Q: An arginine stands beside a patch of hydrophobic side chains on the target, a bacterial MPN domain-containing protein. The binder is an 86-residue minibinder.

Target sequence: MVAEGPEVVSYGSDAISPEAAYACLRPVLDDRPTEEFWVLLLDGRHRVLGLAQVTVGTLTASLVHPREVFGPAIRLGAAGLIVAHNHPSGDPEPSTEDLEVTRRLLEVGKLVGIPLLDHLVMGDGSFVSLRRRMGF

Starting binder: SSIVEILMEYIKEVLERNPRKDLKKVLEELFYDIKEFLEKNGMYISNDLILVVFEVLVSKVARKYFSEEEAEEIIKAAEEVVEKLQ

How do they meet?

A: That arginine is the target's Arg67, and it forms a salt bridge with Glu55 on the binder's third helix. The same helix lays Leu49, Val52, Val53 and Val56 across a target surface that includes Pro66, Ile74, Val108, Leu111 and Val112. All structures and outcomes here are computed predictions, so experiments might disagree. Each candidate is built on the baseline, the best design so far.

Q: Rank S46E with V82A against the starting design. Which binds more strongly?

A: The candidate is predicted to be stronger and becomes the baseline. In a binder loop, Ser46 has no lasting partner, whereas Glu46 forms a salt bridge with target Arg104. Binder position 82, on the fourth helix, only grazes target Arg67 either way. The new charge pair is a plausible cause, though this candidate cannot separate the edits.

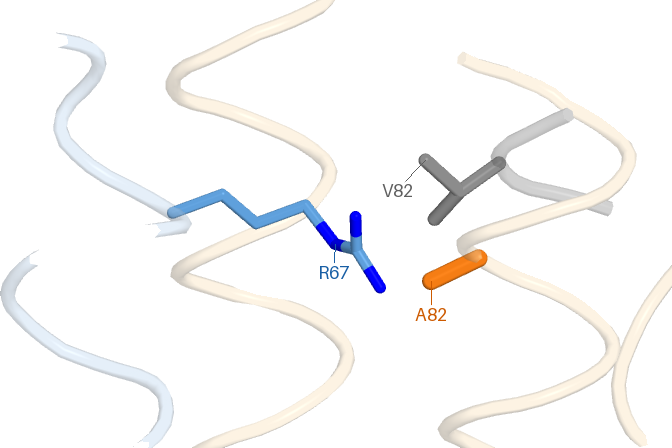
V82A on the binder near target Arg67, with the old side chain gray, the new one orange and the target blue. The close-ups each come from a single predicted structure, whose polar contacts are dashed; a bond that most other predictions lack is treated as absent in the text.

Q: L49P with E83Q: keep or toss?

A: Toss; predicted binding worsens greatly. In the baseline, binder Leu49 rests against target Pro66 and Val108, and binder Glu83 pairs with target Arg67. The candidate has no reliable placement on the target. Proline may disturb the third helix and glutamine removes a charge, so either could contribute.

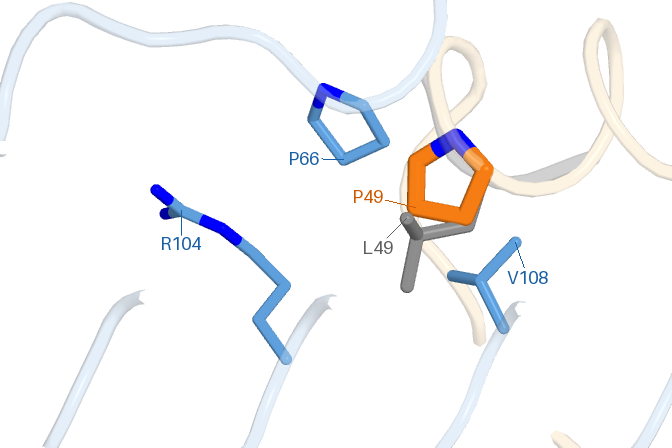
L49P on the binder, with target Pro66, Arg104 and Val108.

Q: Is E55A an improvement or a regression?

A: A predicted regression. Binder Glu55 forms a salt bridge with target Arg67 and leans on target Ile74, while alanine merely brushes that isoleucine. The position probably needs both reach and negative charge.

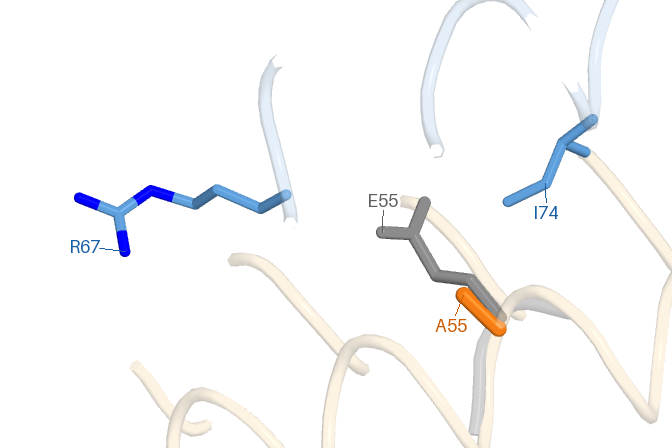
E55A on the binder, with target Arg67 and Ile74.

Q: Consider L49I. Does it raise, lower or preserve binding?

A: It roughly preserves predicted binding, and the baseline keeps Leu49. Isoleucine covers the same target residues, Pro66 and Val108, although some packing elsewhere on target Leu111 and Arg67 lapses. A similarly sized hydrophobic side chain seems acceptable here.

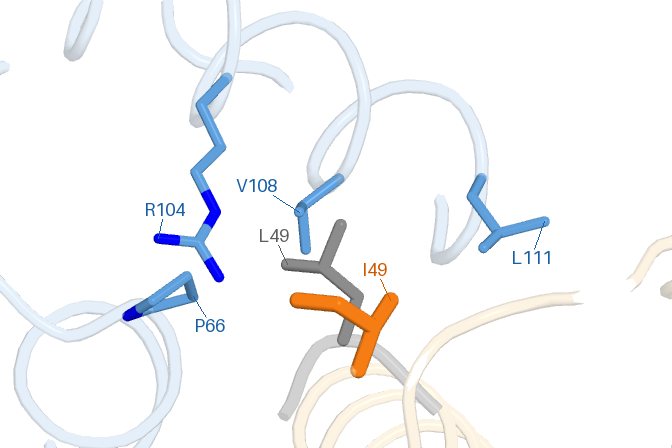
L49I on the binder, with target Pro66, Arg104, Val108 and Leu111.

Q: Which binds more strongly, V53K or the baseline?

A: The baseline, by a wide predicted margin. Binder Val53 sits against target Leu111 and Val112, and with lysine no dependable bound arrangement emerges. Burying a charge against these greasy side chains is likely to be costly, since they cannot replace the water it loses.

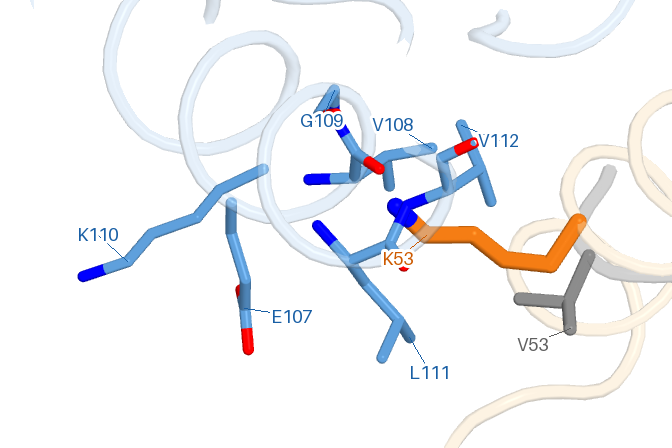
The V53K binder laid onto the baseline's pose, with target residues Glu107 through Val112.

Q: Keep or toss E46Y?

A: Toss; modelled binding worsens. Binder Glu46 gives up its salt bridge to target Arg104, and tyrosine finds no stable contact in exchange. This supports the idea that the charge pair helps in the first candidate.

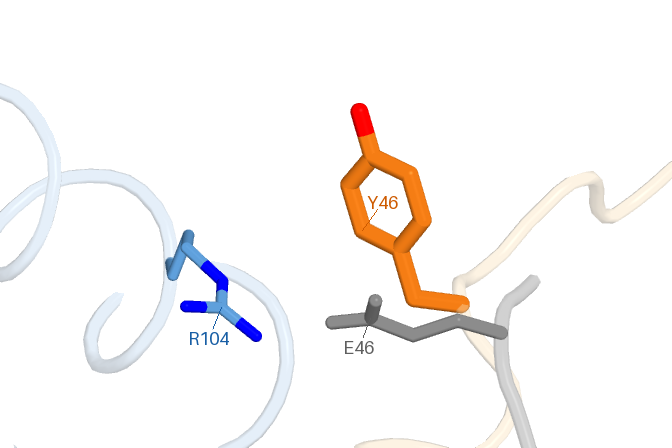
E46Y on the binder, with target Arg104.

Q: Is M43L with K60L an improvement or a regression?

A: A large regression in the prediction. The binder's loop residue Met43 lies against target Leu111. Its Lys60, on the third helix, hydrogen-bonds to the backbone of target Val112 and Gly113 and touches Ile114. Leucine's side chain cannot make such bonds, but the candidate's placement is uncertain and neither edit can be blamed alone.

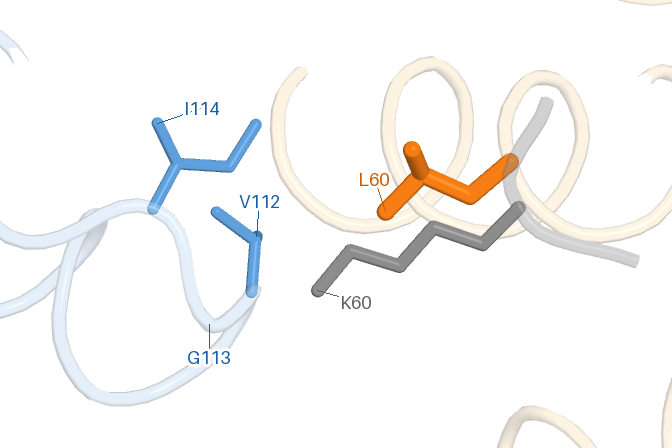
K60L on the binder, with target Val112, Gly113 and Ile114.

Q: Does R17K raise, lower or preserve binding?

A: It is expected to preserve it, so the baseline stands. Neither arginine nor lysine at this spot on the binder's first helix holds a contact with the target, and the charge is unchanged.

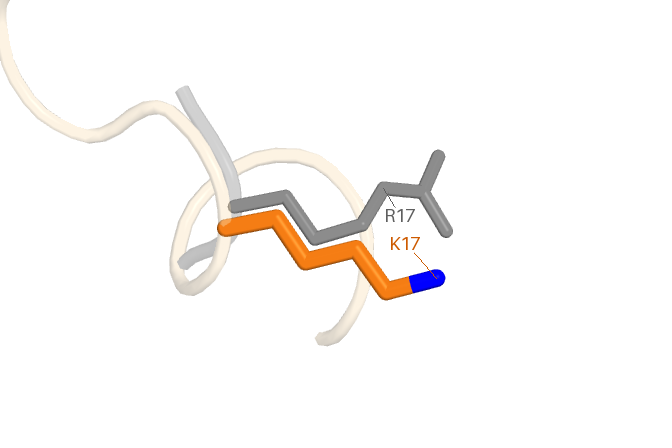
R17K on the binder, with no target residue near enough to draw.

Q: How does V52P rank against the baseline?

A: The baseline is predicted to bind more strongly. Binder Val52 nestles among target Pro66, Arg67, Phe70 and Val108, whereas proline meets only target His65 and Pro66. Binder Leu49 also changes partners, and the binder's Glu46 loses its salt bridge. Proline lacks the backbone hydrogen a helix uses, so it may distort this stretch and shift the fit.

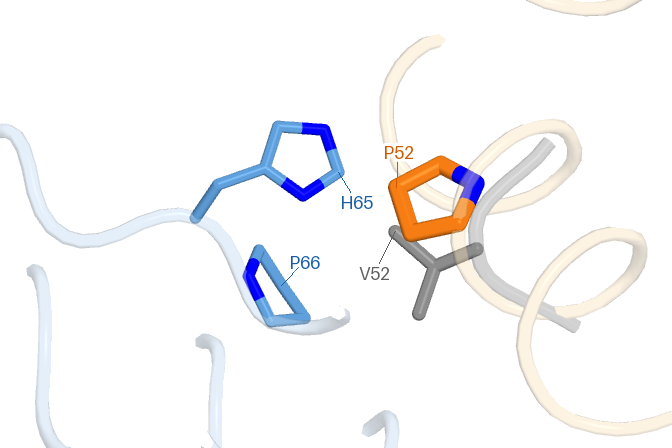
V52P with target His65 and Pro66, the old binder laid onto the new pose.

Q: E83Q with Q86Y: keep or toss?

A: Toss; computed binding weakens. On the binder's fourth helix, Gln83 makes a hydrogen bond to target Arg67 where Glu83 makes a salt bridge. At the binder's tail, Gln86 hydrogen-bonds to the same arginine, while Tyr86 only skims it and target His65. Both edits appear to loosen the hold on that arginine, in unknown shares.

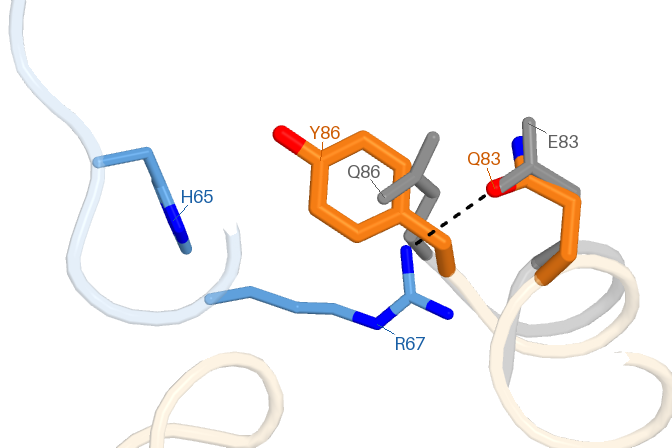
E83Q and Q86Y on the binder, with target His65 and Arg67.

Q: In terms of binding, is K60R an improvement or a regression?

A: A regression, as modelled. Binder Arg60 keeps the hydrogen bond to the backbone of target Val112, but loses lysine's bond to target Gly113 and its packing against Ile114. The charge is the same, so arginine's broader tip may simply fit less well.

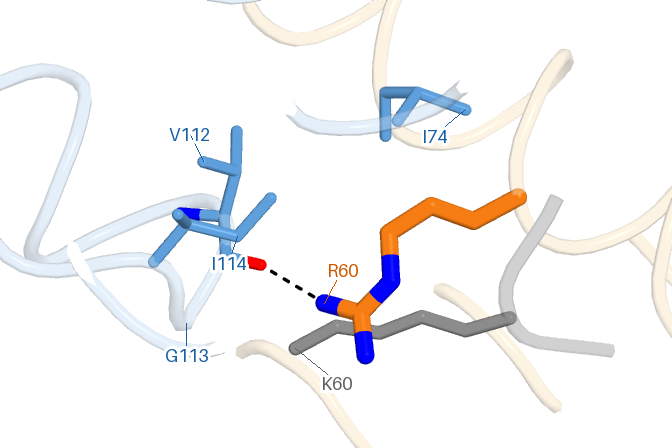
K60R on the binder, with target Ile74, Val112, Gly113 and Ile114.

Q: Consider E83D. Does binding rise, fall or hold?

A: Predicted binding rises, and Asp83 joins the baseline. Both acids form a salt bridge with target Arg67. The shorter one may give up less flexibility to do so, but the contacts don't explain the gain. Binder Lys60 even loses its bond to target Gly113, suggesting that bond is dispensable.

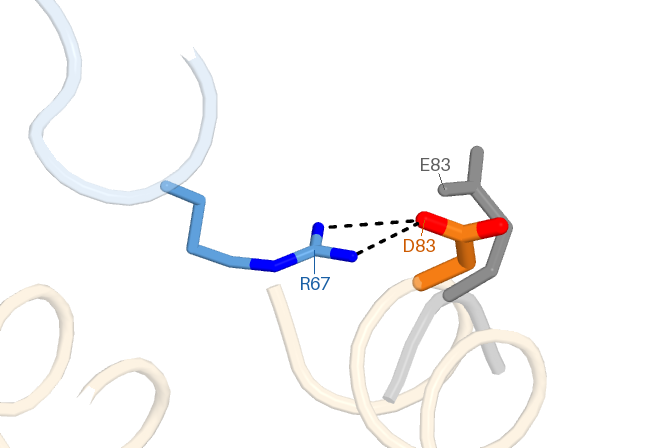
E83D on the binder, with target Arg67.

Q: Rank V56T against this baseline. Which is stronger?

A: The baseline is predicted to be far stronger. Binder Thr56 touches the same target residues as valine: Ile74, Val112 and Ile114. Threonine has nearly the same shape but swaps a methyl for a hydroxyl, so the likely cost is burying a polar group among hydrophobic neighbours.

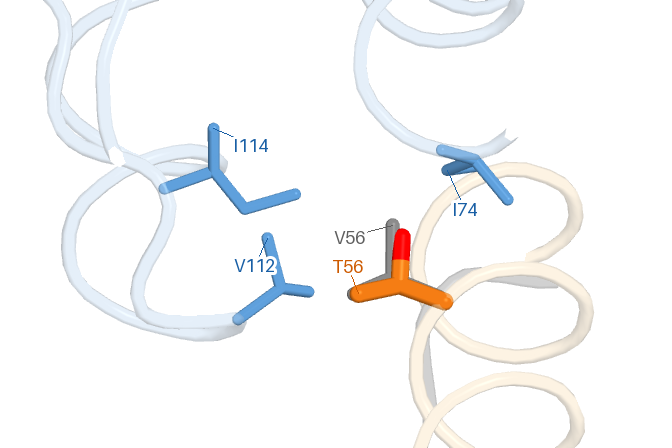
V56T on the binder, with target Ile74, Val112 and Ile114.

Q: Binding-wise, keep or toss I45V?

A: Toss; expected binding drops. The binder's loop residue Ile45 lightly touches target Glu107 and Leu111, and the smaller valine holds neither. Lost reach may matter, though contacts elsewhere shift in both directions.

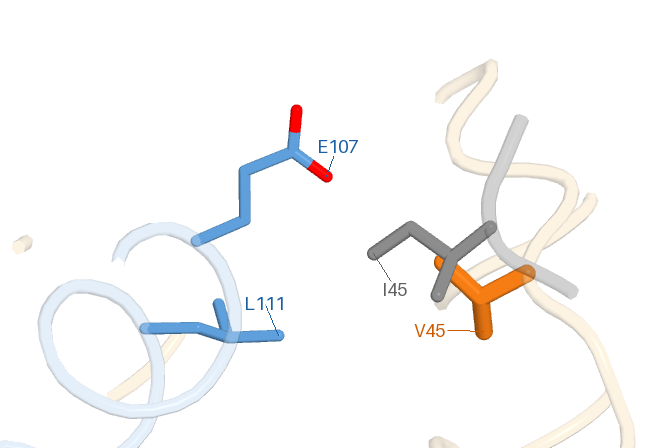
I45V on the binder, with target Glu107 and Leu111.

Q: Is V53Y a step forward or back?

A: A step back in predicted binding. Binder Tyr53 reaches target Leu111 as well as Val112, valine's partner in this baseline. However, binder Val4 and Met43 lose target Leu111, and binder Val52 loses target Val108. Despite some new contacts elsewhere, the bulky ring may crowd out its neighbours.

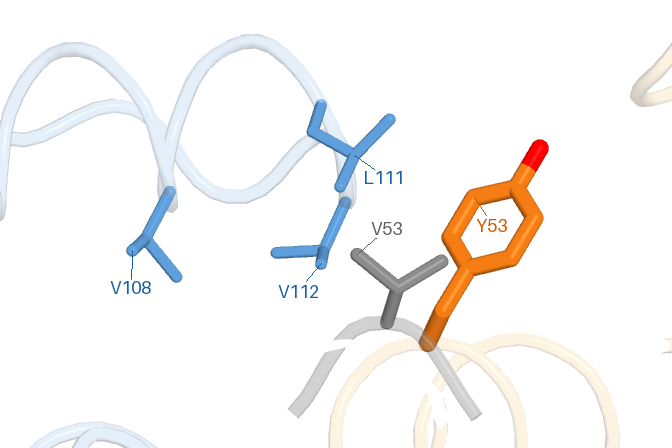
V53Y on the binder, with target Val108, Leu111 and Val112.

Q: Does V56A raise, lower or preserve binding?

A: It lowers modelled binding. Binder Ala56 still meets target Ile74 and Val112 but falls short of Ile114. The loss is milder than with threonine, which suggests that underfilling this site costs less than putting a hydroxyl in it.

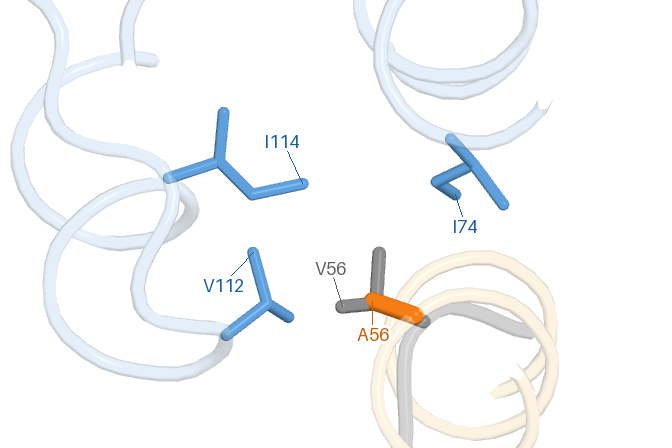
V56A on the binder, with target Ile74, Val112 and Ile114.

Q: Which is stronger, V56A with K60Q or the baseline?

A: The baseline, by prediction. Binder Ala56 again misses target Ile114, while binder Gln60 retains the bond to the backbone of target Val112. Because V56A is unfavorable alone, all this shows about glutamine is that it fails to rescue it.

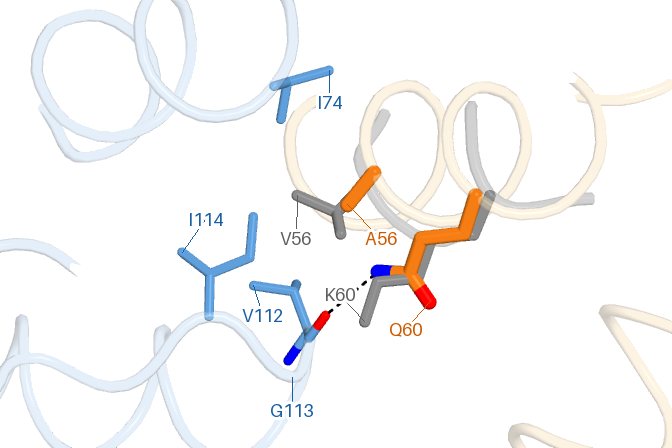
V56A and K60Q on the binder, with target Ile74, Val112, Gly113 and Ile114.

Q: I45L: keep or toss?

A: Keep; predicted binding improves greatly, making this the baseline. Like isoleucine, binder Leu45 only brushes target Glu107 and Leu111, while binder Asp48 now settles against target Pro66. Leucine's different branching may let the loop sit better, but the contacts don't account for so large a gain.

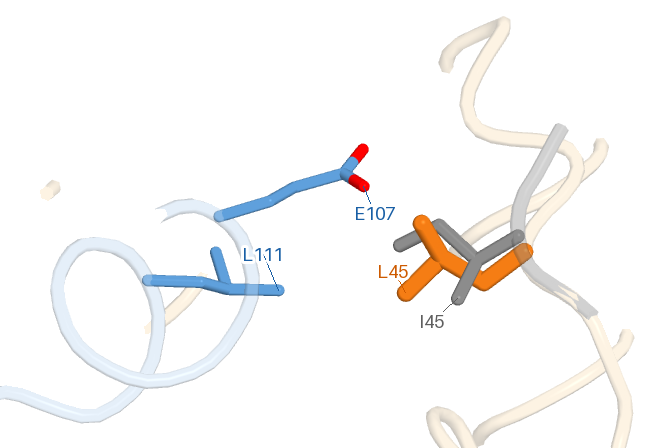
I45L on the binder, with target Glu107 and Leu111.

Q: Which design is best overall?

A: The one carrying I45L, S46E, V82A and E83D. It is predicted to bind far better than the start, with a confidently modelled interface.

Final binder: SSIVEILMEYIKEVLERNPRKDLKKVLEELFYDIKEFLEKNGMYLENDLILVVFEVLVSKVARKYFSEEEAEEIIKAAEEVADKLQ

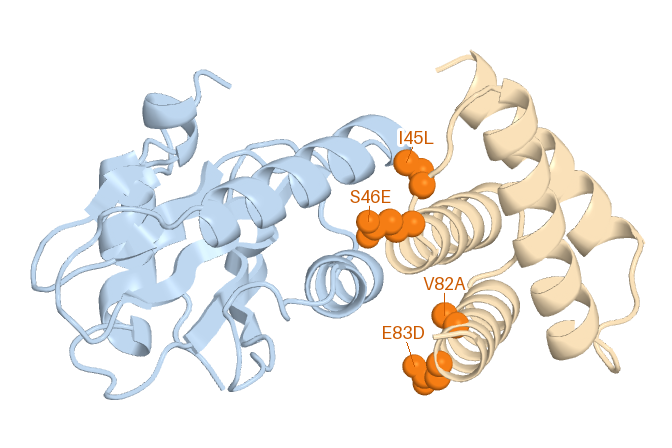
The whole final complex, with the target pale blue, the binder pale orange and side chains that differ from the start as orange spheres.

Q: What does this target want from a binder?

A: The predictions favor a helix with a well-fitted hydrophobic face. On the binder, that means leucine or isoleucine at 49 and valines at 52, 53 and 56, covering the target's Pro66, Phe70, Ile74, Val108, Val112 and Ile114. Lysine is favored at binder position 60, bonding to the target's backbone, and leucine at loop position 45.

Around that face, they favor acids facing the target's arginines: binder Glu55 and Asp83 for Arg67, and binder Glu46, alongside Asp48, for Arg104. They disfavor proline in the binder's contact helix, charge or bulk at 53, a polar or undersized side chain at 56, and giving up the salt bridges at 46 and 55.